A binder for this (d)CMP kinase from the Parcubacteria group faces a chemically mixed site, where basic and acidic side chains lie among hydrophobic ones on helices and loops. It must cover the nonpolar surface while accommodating the charges nearby. The starting design is a 66-residue minibinder with three helices. All structures and effects described here come from computation, not experiment.

Target: MKKQIITINGFPGSGKSSTADLVAKELNFKRFSSGDFMRQIALDRGISLNELSIKAETEKEVDNDIDNAVKKAGETEKIVIDSRLAFHWIPKSFKVYLDLSPEIAKERISNNLKTNKFRQESEGQANIDEIYKKIISRLESEKKRYWDLYKIDHTNKNNFDLIIDTNKNNLNQVVDIVVKEYKNWINN

Starting design: SLLDYMWDLLERLRPKMTDEEYHEVYESLDIIQEASGGNDSNMSEEEIDFLKDLAEGLKKMFGYKV

Backbone model:
């Protein structure tokens, strides 16, 4: 039976967080991010987010805690979740993937970091190549870890009900498509 | 940690920001966090300087006493 839950995944730089926030706002749904789950786990353990992140590099219990938090969120309805494995743990959700080629993703990351208008001075330029390389390396490590733990490939587009090309669709267009297709999906 | 500080600062400033402003800063923090795995010791000096510069700019634009 279909749940009133939207899960949003996507490549870094695809607008996943902004899309999730705006879709939730449009539908009057609650929004949960990966960061929200991590922050709540850190609070429950009485440690800082940084301490939890360090533990997450070596302790599978952190992965289990995240999975359980996502499963628990999936026991309610009228929520939007932008967490990597939510599509897997909440199979009766509307599963969205925001697609973006790695080349365009690097360009978007570069533009965000170079042109952030809230910086006081632009002297400390971030090394875009190094940042991008670290992101790709961590994604590959994550893909291997999820395969080893769960026998899933979370990057497989066949996991998802809706795939949106975010190079061809701006943020407002992406949000409109997600809301429209969700409404079609939940009513059928 | 610097990332913990930045996330707290962003959420405190949220009521003073438009959605567009909030999401732009959110994206910057998420990029650095994704690259570092949330561990400050994995951040380069350039990444640290970026976050400190961003923090000062946010405080100047939206209010120093958050």
């Amino acid at each position: 039976m279909k749940k009133q839950i939207i899960t949003i995944n996507g490549f870094p730089g695809s607008g996943k967080s902004s899309t999730a926030d705006l879709v939730a706002k449009e539908l009057n749904f609650k929004r949960f991010s990966s960061g929200d789950f991590m922050r709540q786990i850190a609070l429950d353990r009485g440690i800082s987010l940084n301490e939890l992140s360090i533990k997450a590099e070596t302790e599978k219990e952190v992965d289990n805690d995240i999975d359980n938090a996502v499963k628990k969120a999936g026991e309610t309805e009228k929520i939007v979740i932008d967490s990597r494995l939510a599509f897997h743990w909440i199979p009766k959700s509307f599963k969205v993937y925001l697609d973006l080629s790695p080349e365009i993703a690097k360009e978007r990351i570069s533009n965000n970091l170079k042109t952030n208008k809230f910086r006081q001075e632009s002297e400390g330029q971030a090394n875009i190549d190094e940042i991008y390389k670290k992101i790709i390396s961590r994604l590959e490590s994550e893909k291997k870890r999820y395969w080893d733990l769960y026998k899933i490939d979370h990057t497989n587009k066949n996991n998802f009900d809706l795939i949106i090309d975010t190079n061809k669709n701006n943020l407002n267009q992406v949000v409109d498509i997600v809301v429209k297709e969700y409404k079609n999906w939940i009513n059928n | 940690s610097l990332l913990d500080y930045m996330w707290d600062l962003l959420e405190r400033l949220r009521p003073k920001m438009t959605d567009e402003e909030y999401h732009e800063v959110y994206e910057s923090l998420d990029i650095i966090q994704e690259a570092s795995g949330g561990n400050d010791s994995n951040m380069s000096e350039e990444e640290i300087d970026f976050l400190k510069d961003l923090a000062e700019g946010l405080k100047k634009m939206f209010g120093y006493k958050v």

Each mutant is made from, and compared with, the running best, which is initially the starting design.

## Mutant 1: I32N, D53K

As a variant of the running best, I32N with D53K is predicted to be a weaker binder. The binder's Asp53, in helix 3, forms a salt bridge with target Arg119. Lysine keeps only a backbone hydrogen bond to target Gln120 and brings a positive charge near the arginine, which may be unfavorable. Position 32 in helix 2 scarcely meets the target as either residue, though its share of the loss is unknown.

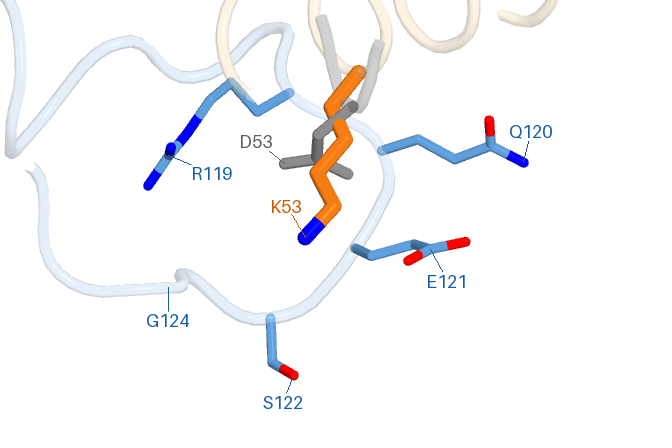
D53K near target Arg119 and Gln120, with the old side chain gray, the new one orange and target residues blue. The close-ups each come from a single predicted structure, whose polar contacts are dashed; only those that persist from model to model count as bonds in the text.

## Mutant 2: E21D, A35W

The modelled interaction between the target and the E21D/A35W variant suffers severely, and no reliable bound structure emerges. Both positions lie in helix 2, where Glu21 rests against target Phe118 and Ala35 against target Ile131, Lys134 and Ile135. Tryptophan plausibly overfills the space that holds a methyl group, although the shortened acid may also contribute.

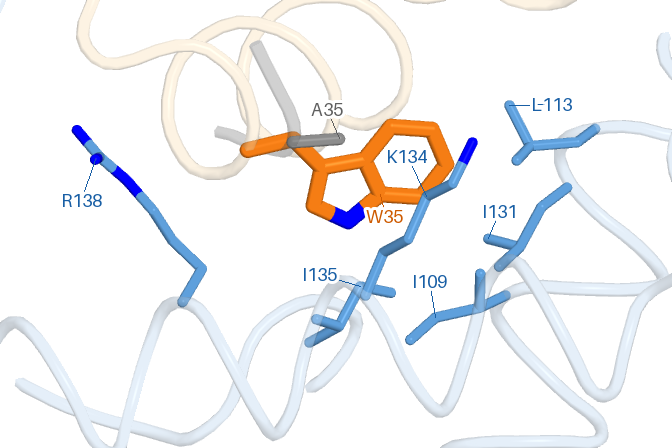
A35W beside target Ile131, Lys134 and Ile135.

## Mutant 3: E21I, S36E, G38T, F50M

For E21I, S36E, G38T and F50M together, predicted binding worsens greatly. Ile21 still meets target Phe118, and Met50 in helix 3 keeps the phenylalanine's contacts with target Leu113 and Arg119. Glu36 gains a salt bridge to target Lys134, and Thr38, in the following loop, a hydrogen bond to target Ser53. Against this, the binder's Glu24, Ala35 and Asn39 each lose some packing. The contacts do not readily explain so large a decline.

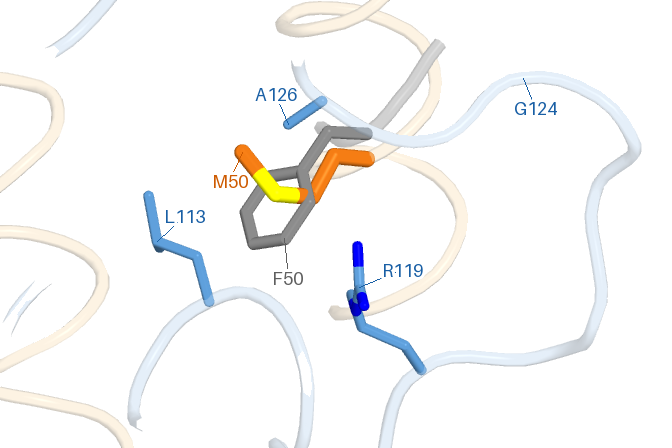
F50M with target Leu113, Arg119 and Ala126.

## Mutant 4: A35V, S36A, D53W, F62Y

With A35V, S36A, D53W and F62Y, the binder is expected to bind far less avidly, and it cannot be placed on the target with confidence. Valine adds branching at the enclosed position 35, and tryptophan puts a bulky ring where an acid pairs with target Arg119. Tyr62 adds a hydroxyl to a ring that lies against target Phe118, while Ala36 replaces a marginal serine. Crowding is a possible cause, but no single mutation can be blamed.

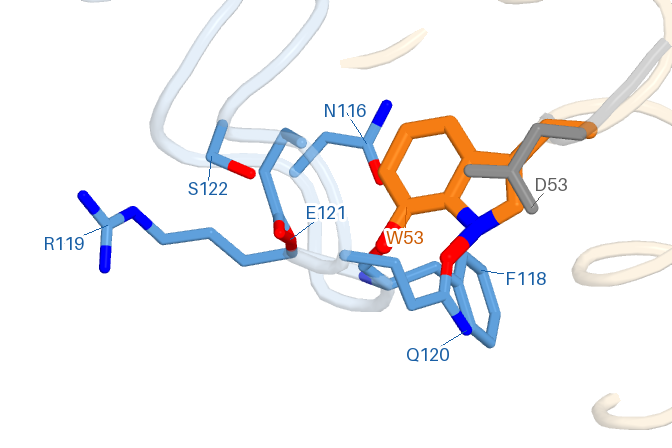
D53W near target Phe118, Arg119 and Gln120.

## Mutant 5: E24L, E34N, E46D, F62W

It would seem that E24L, E34N, E46D and F62W leave predicted affinity lower. In helix 2, Leu24 retains packing against target Asn116 and Phe118 but loses the glutamate's hydrogen bonds with target Asn112 and Lys117. Asn34 reduces a salt bridge with target Arg84 to a hydrogen bond and gives up contact with target Ile135 and Arg138. In helix 3, Asp46 escapes a like-charge approach to target Glu130, and Trp62 stays on Phe118. The losses in helix 2 may outweigh that relief.

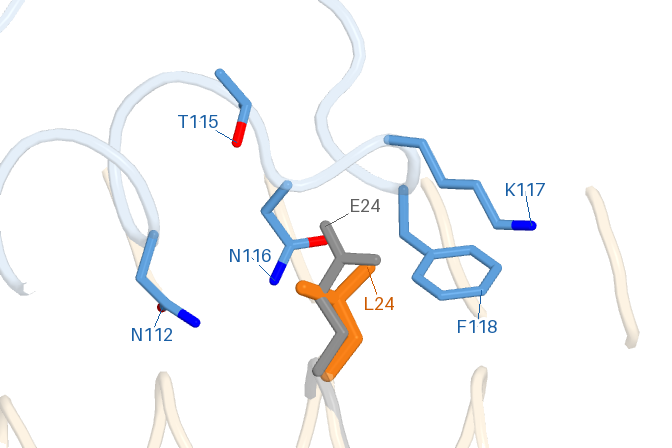
E24L among target Asn112, Asn116, Lys117 and Phe118.

## Mutant 6: N42D, E47Q

The N42D/E47Q change seems to hurt predicted binding badly. The binder's loop residue Asn42 hydrogen-bonds to target Glu57 and, through a backbone contact, to target Lys134. Aspartate makes neither bond, and its side chain lacks the donor that a glutamate partner needs. Gln47 in helix 3 avoids the like charge of target Glu130 but forfeits a salt bridge with Lys134. Losing both links to this lysine may be what costs most.

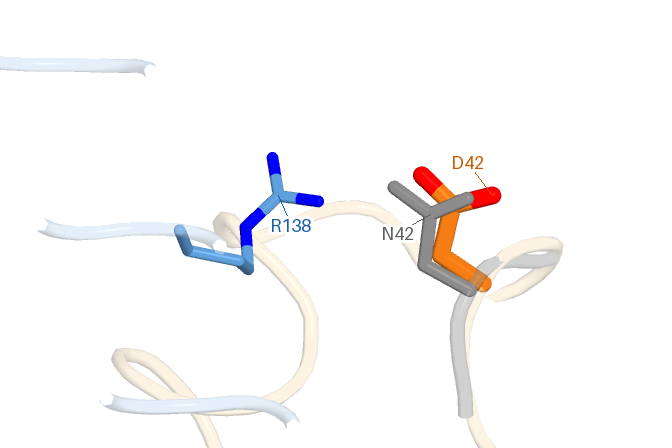
N42D near target Arg138, with the old binder laid onto the new pose.

## Mutant 7: D4E, E34M

As a variant of the running best, D4E with E34M is a stronger predicted binder, and both mutations are carried forward. The longer Glu4 in helix 1 adds a hydrogen bond to the backbone of target Leu49. Met34 gives up the salt bridge with target Arg84 but packs against target Pro12 as well as Ile135. The binder's Ala35 and Ser36 gain backbone hydrogen bonds with target Arg138. Position 34 may therefore suit a flexible nonpolar chain, although the mutations are not tested separately.

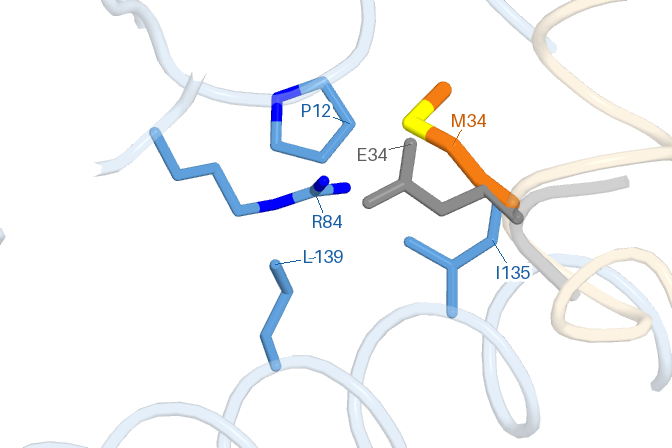
E34M with target Pro12, Arg84 and Ile135.

## Mutant 8: I31K, G37S, N42D, F50L

The computed interaction between the target and the I31K/G37S/N42D/F50L variant suffers heavily, leaving no dependable pose. Ile31 in helix 2 sits against target Ile109, Asn112 and Leu113, a largely hydrophobic setting where lysine's charge is probably costly. Leu50 also shrinks another partner of Leu113, Asp42 again removes a donor, and Ser37 replaces a loop glycine at the edge of the interface. Any of these could contribute.

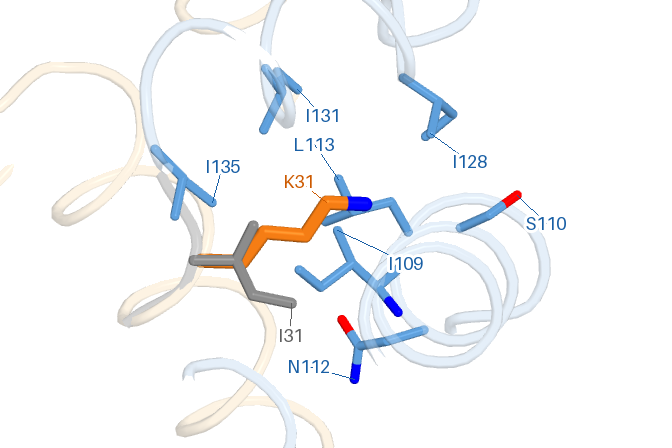
I31K near target Ile109, Asn112 and Leu113, with the variant laid onto the earlier design's pose.

## Mutant 9: E24Q

With E24Q alone, predicted binding holds, and the running best is unchanged. Glutamine keeps the contacts with target Asn112 and Asn116 and exchanges a hydrogen bond to the backbone of target Lys117 for one to that of Thr115. The binder's Glu21 gains a salt bridge with Lys117. A negative charge thus appears unnecessary at position 24.

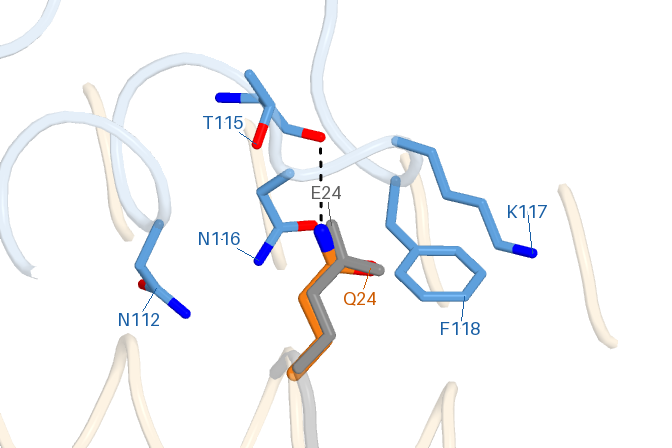
E24Q near target Asn112, Thr115, Asn116 and Lys117.

## Mutant 10: E24Q, D30E, F50W, V66D

With E24Q, D30E, F50W and V66D, the binder is predicted to bind more avidly, and all four are kept. Trp50 retains target Leu113 and Arg119, extends to Asn116 and Ala126, and hydrogen-bonds to the Leu113 backbone, which phenylalanine's ring cannot do. Glu30 in helix 2 reaches target Ser17 for a hydrogen bond, though it also nears the like charge of target Asp82. Gln24, neutral in effect on its own, retains the bond with target Asn112, and the terminal Asp66 makes no lasting contact. Tryptophan is a plausible but unproven source of the gain.

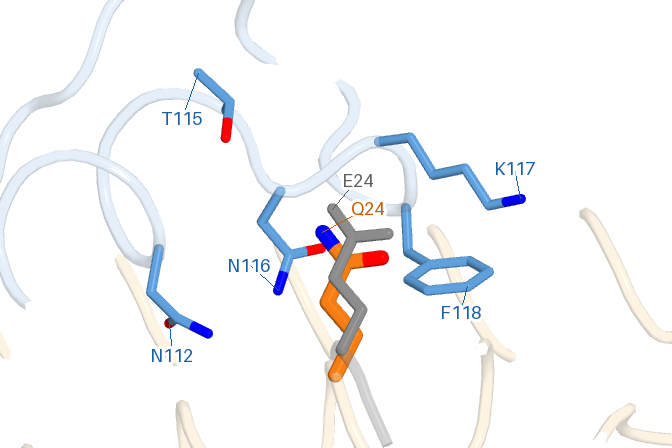
E24Q with target Asn112, Asn116 and Lys117.

## Mutant 11: E30S, A35G

It would seem that E30S with A35G leaves computed affinity lower. Ser30 loses the hydrogen bond to target Ser17. Gly35 keeps the backbone bond with target Arg138 but has no methyl group to set against target Ile131 and Lys134, and glycine also tends to destabilize helices. The binder's Gln24 loses its bond with target Asn112 as well. The missing methyl is a reasonable suspect, though it is not isolated.

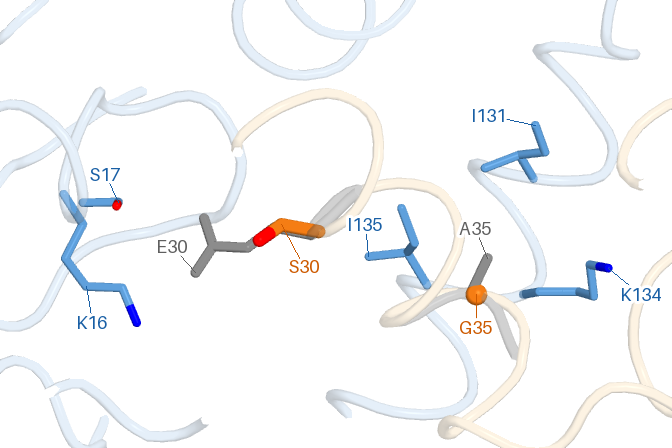
A35G and E30S with target Ser17, Ile131 and Lys134.

## Mutant 12: M61H

The M61H change seems to help predicted binding, and this mutant becomes the running best. Methionine and histidine both contact target Phe118 from helix 3, and the binder's loop residue Met17 now joins them on that ring. The binder's Asp53 loses its contacts with target Gln120. As the only mutation, M61H accounts for the gain, perhaps because the flat imidazole allows closer packing around the phenylalanine.

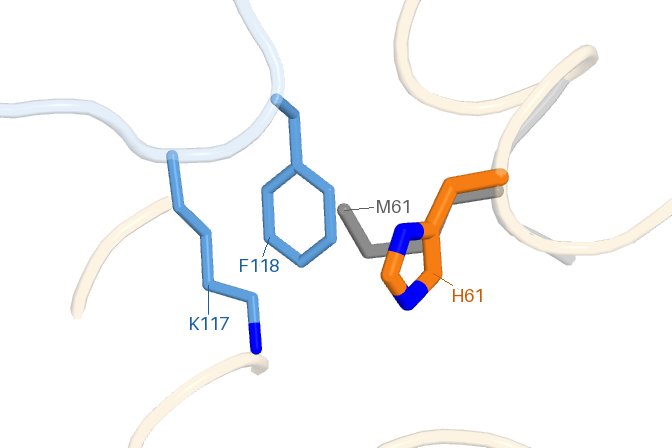
M61H beside target Lys117 and Phe118.

## Mutant 13: E30T

As a variant of the running best, E30T is predicted to be about equally effective and is not adopted. Threonine only grazes target Ser17, so the hydrogen bond disappears, but so does the approach to target Asp82. These effects may cancel. The tolerance here also points toward A35G as the main liability in mutant 11.

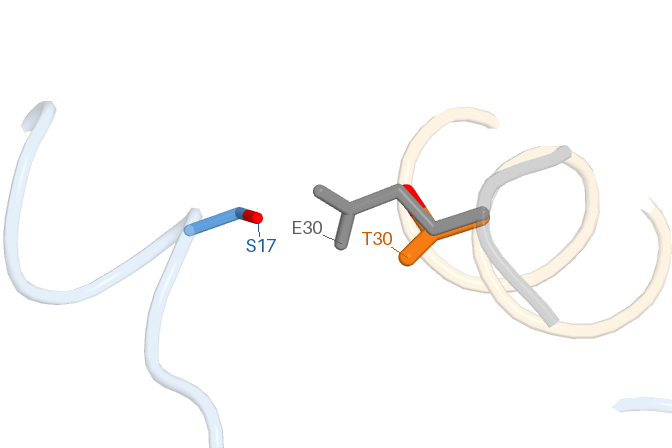
E30T near target Ser17.

## Mutant 14: I31V, G57F

The predicted interaction between the target and the I31V/G57F variant suffers greatly. Val31 still touches target Ile109 and Leu113 but no longer packs against Asn112. Phe57 in helix 3 meets target Phe118, which glycine hardly reaches, and the binder's Glu27 and Ser28 gain hydrogen bonds. Valine may underfill its site, or the new ring may crowd an already surrounded Phe118. The contacts alone do not account for the size of the loss.

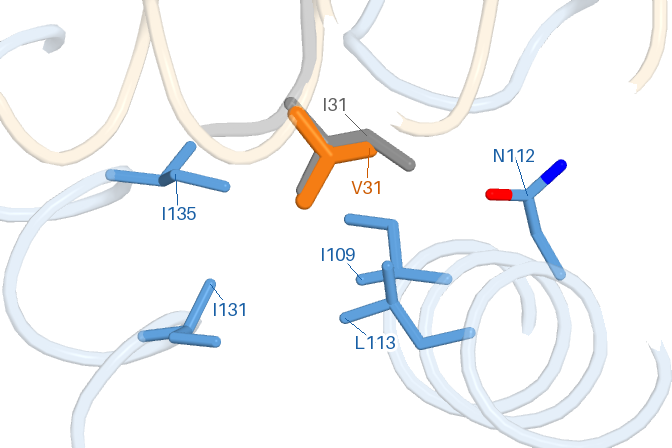
I31V against target Ile109, Asn112 and Leu113.

## Mutant 15: A35L, S44Q

For A35L with S44Q, modelled binding worsens sharply. Leu35 keeps alanine's contacts and adds target Ile135, but the binder's Asn42 loses its bond with target Lys134 and Glu47 its packing on target Ile131. Loop position 44 stays peripheral as either residue. The larger side chain at 35 may push its neighbors off the target helix, consistent with the poor predictions for mutants carrying valine or tryptophan there.

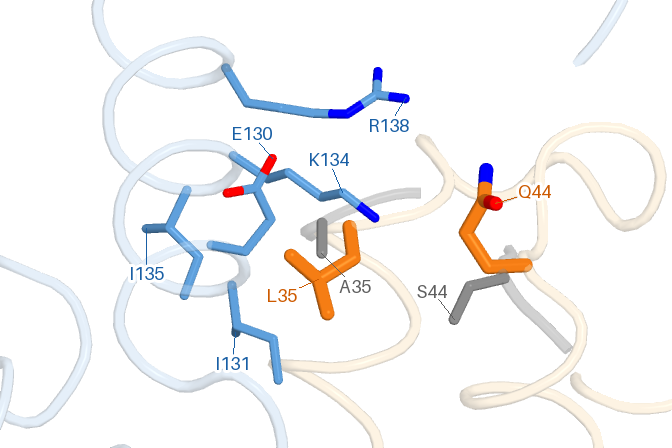
A35L with target Ile131, Lys134, Ile135 and Arg138.

## Mutant 16: D53S

With D53S, the binder is expected to bind much as before, so the running best stands. Serine replaces the salt bridge to target Arg119 with hydrogen bonds to Arg119 and target Glu123. The salt bridge thus appears replaceable, and its loss alone is unlikely to explain mutants 1 and 4, where positive charge, bulk or the accompanying mutations may matter more.

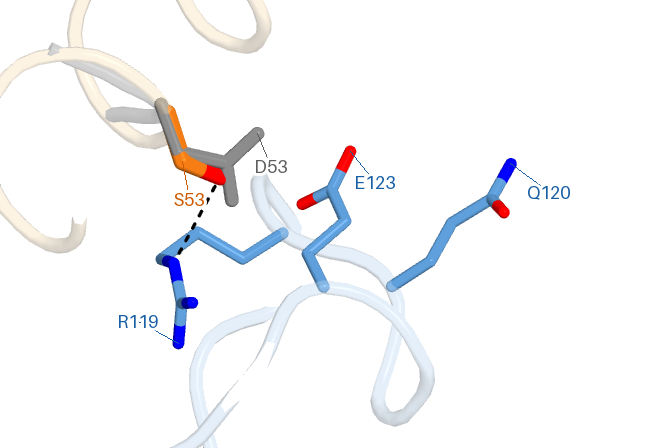
D53S with target Arg119 and Glu123.

## The best design and what the target favors

The best design overall is mutant 12, which carries D4E, E24Q, D30E, E34M, F50W, M61H and V66D. It is predicted to bind far better than the starting design, with a confidently modelled interface.

Best design: SLLEYMWDLLERLRPKMTDEEYHQVYESLEIIQMASGGNDSNMSEEEIDWLKDLAEGLKKHFGYKD

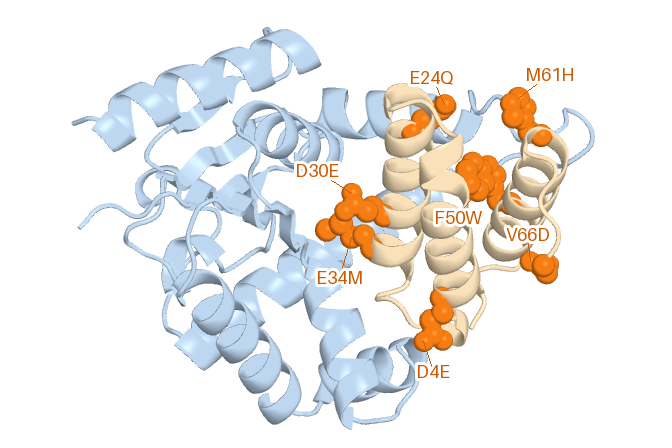
The whole final complex, with the target pale blue, the binder pale orange and side chains that differ from the start as orange spheres.

The predictions favor close nonpolar packing along the binder's helices 2 and 3. Ile31 lies on target Ile109 and Leu113, Met34 on target Pro12 and Ile135, and Trp50 offers a large ring and a hydrogen-bond donor at target Leu113. Target Phe118 is surrounded by binder Met17, Val25, Leu58, His61 and Phe62, with histidine the only individually demonstrated gain. Position 35 appears to need alanine, since every smaller or larger replacement occurs in a mutant with weaker predicted binding.

Among polar positions, the predictions favor keeping Asn42 and Glu47 at target Lys134, and Glu4 at the backbone of target Leu49. Positions 24, 30 and 53 each tolerate a neutral polar residue in place of an acid. They disfavor lysine or valine at 31, aspartate at 42, lysine or tryptophan at 53, and phenylalanine at 57, although each of these warnings rests on mutants with more than one mutation.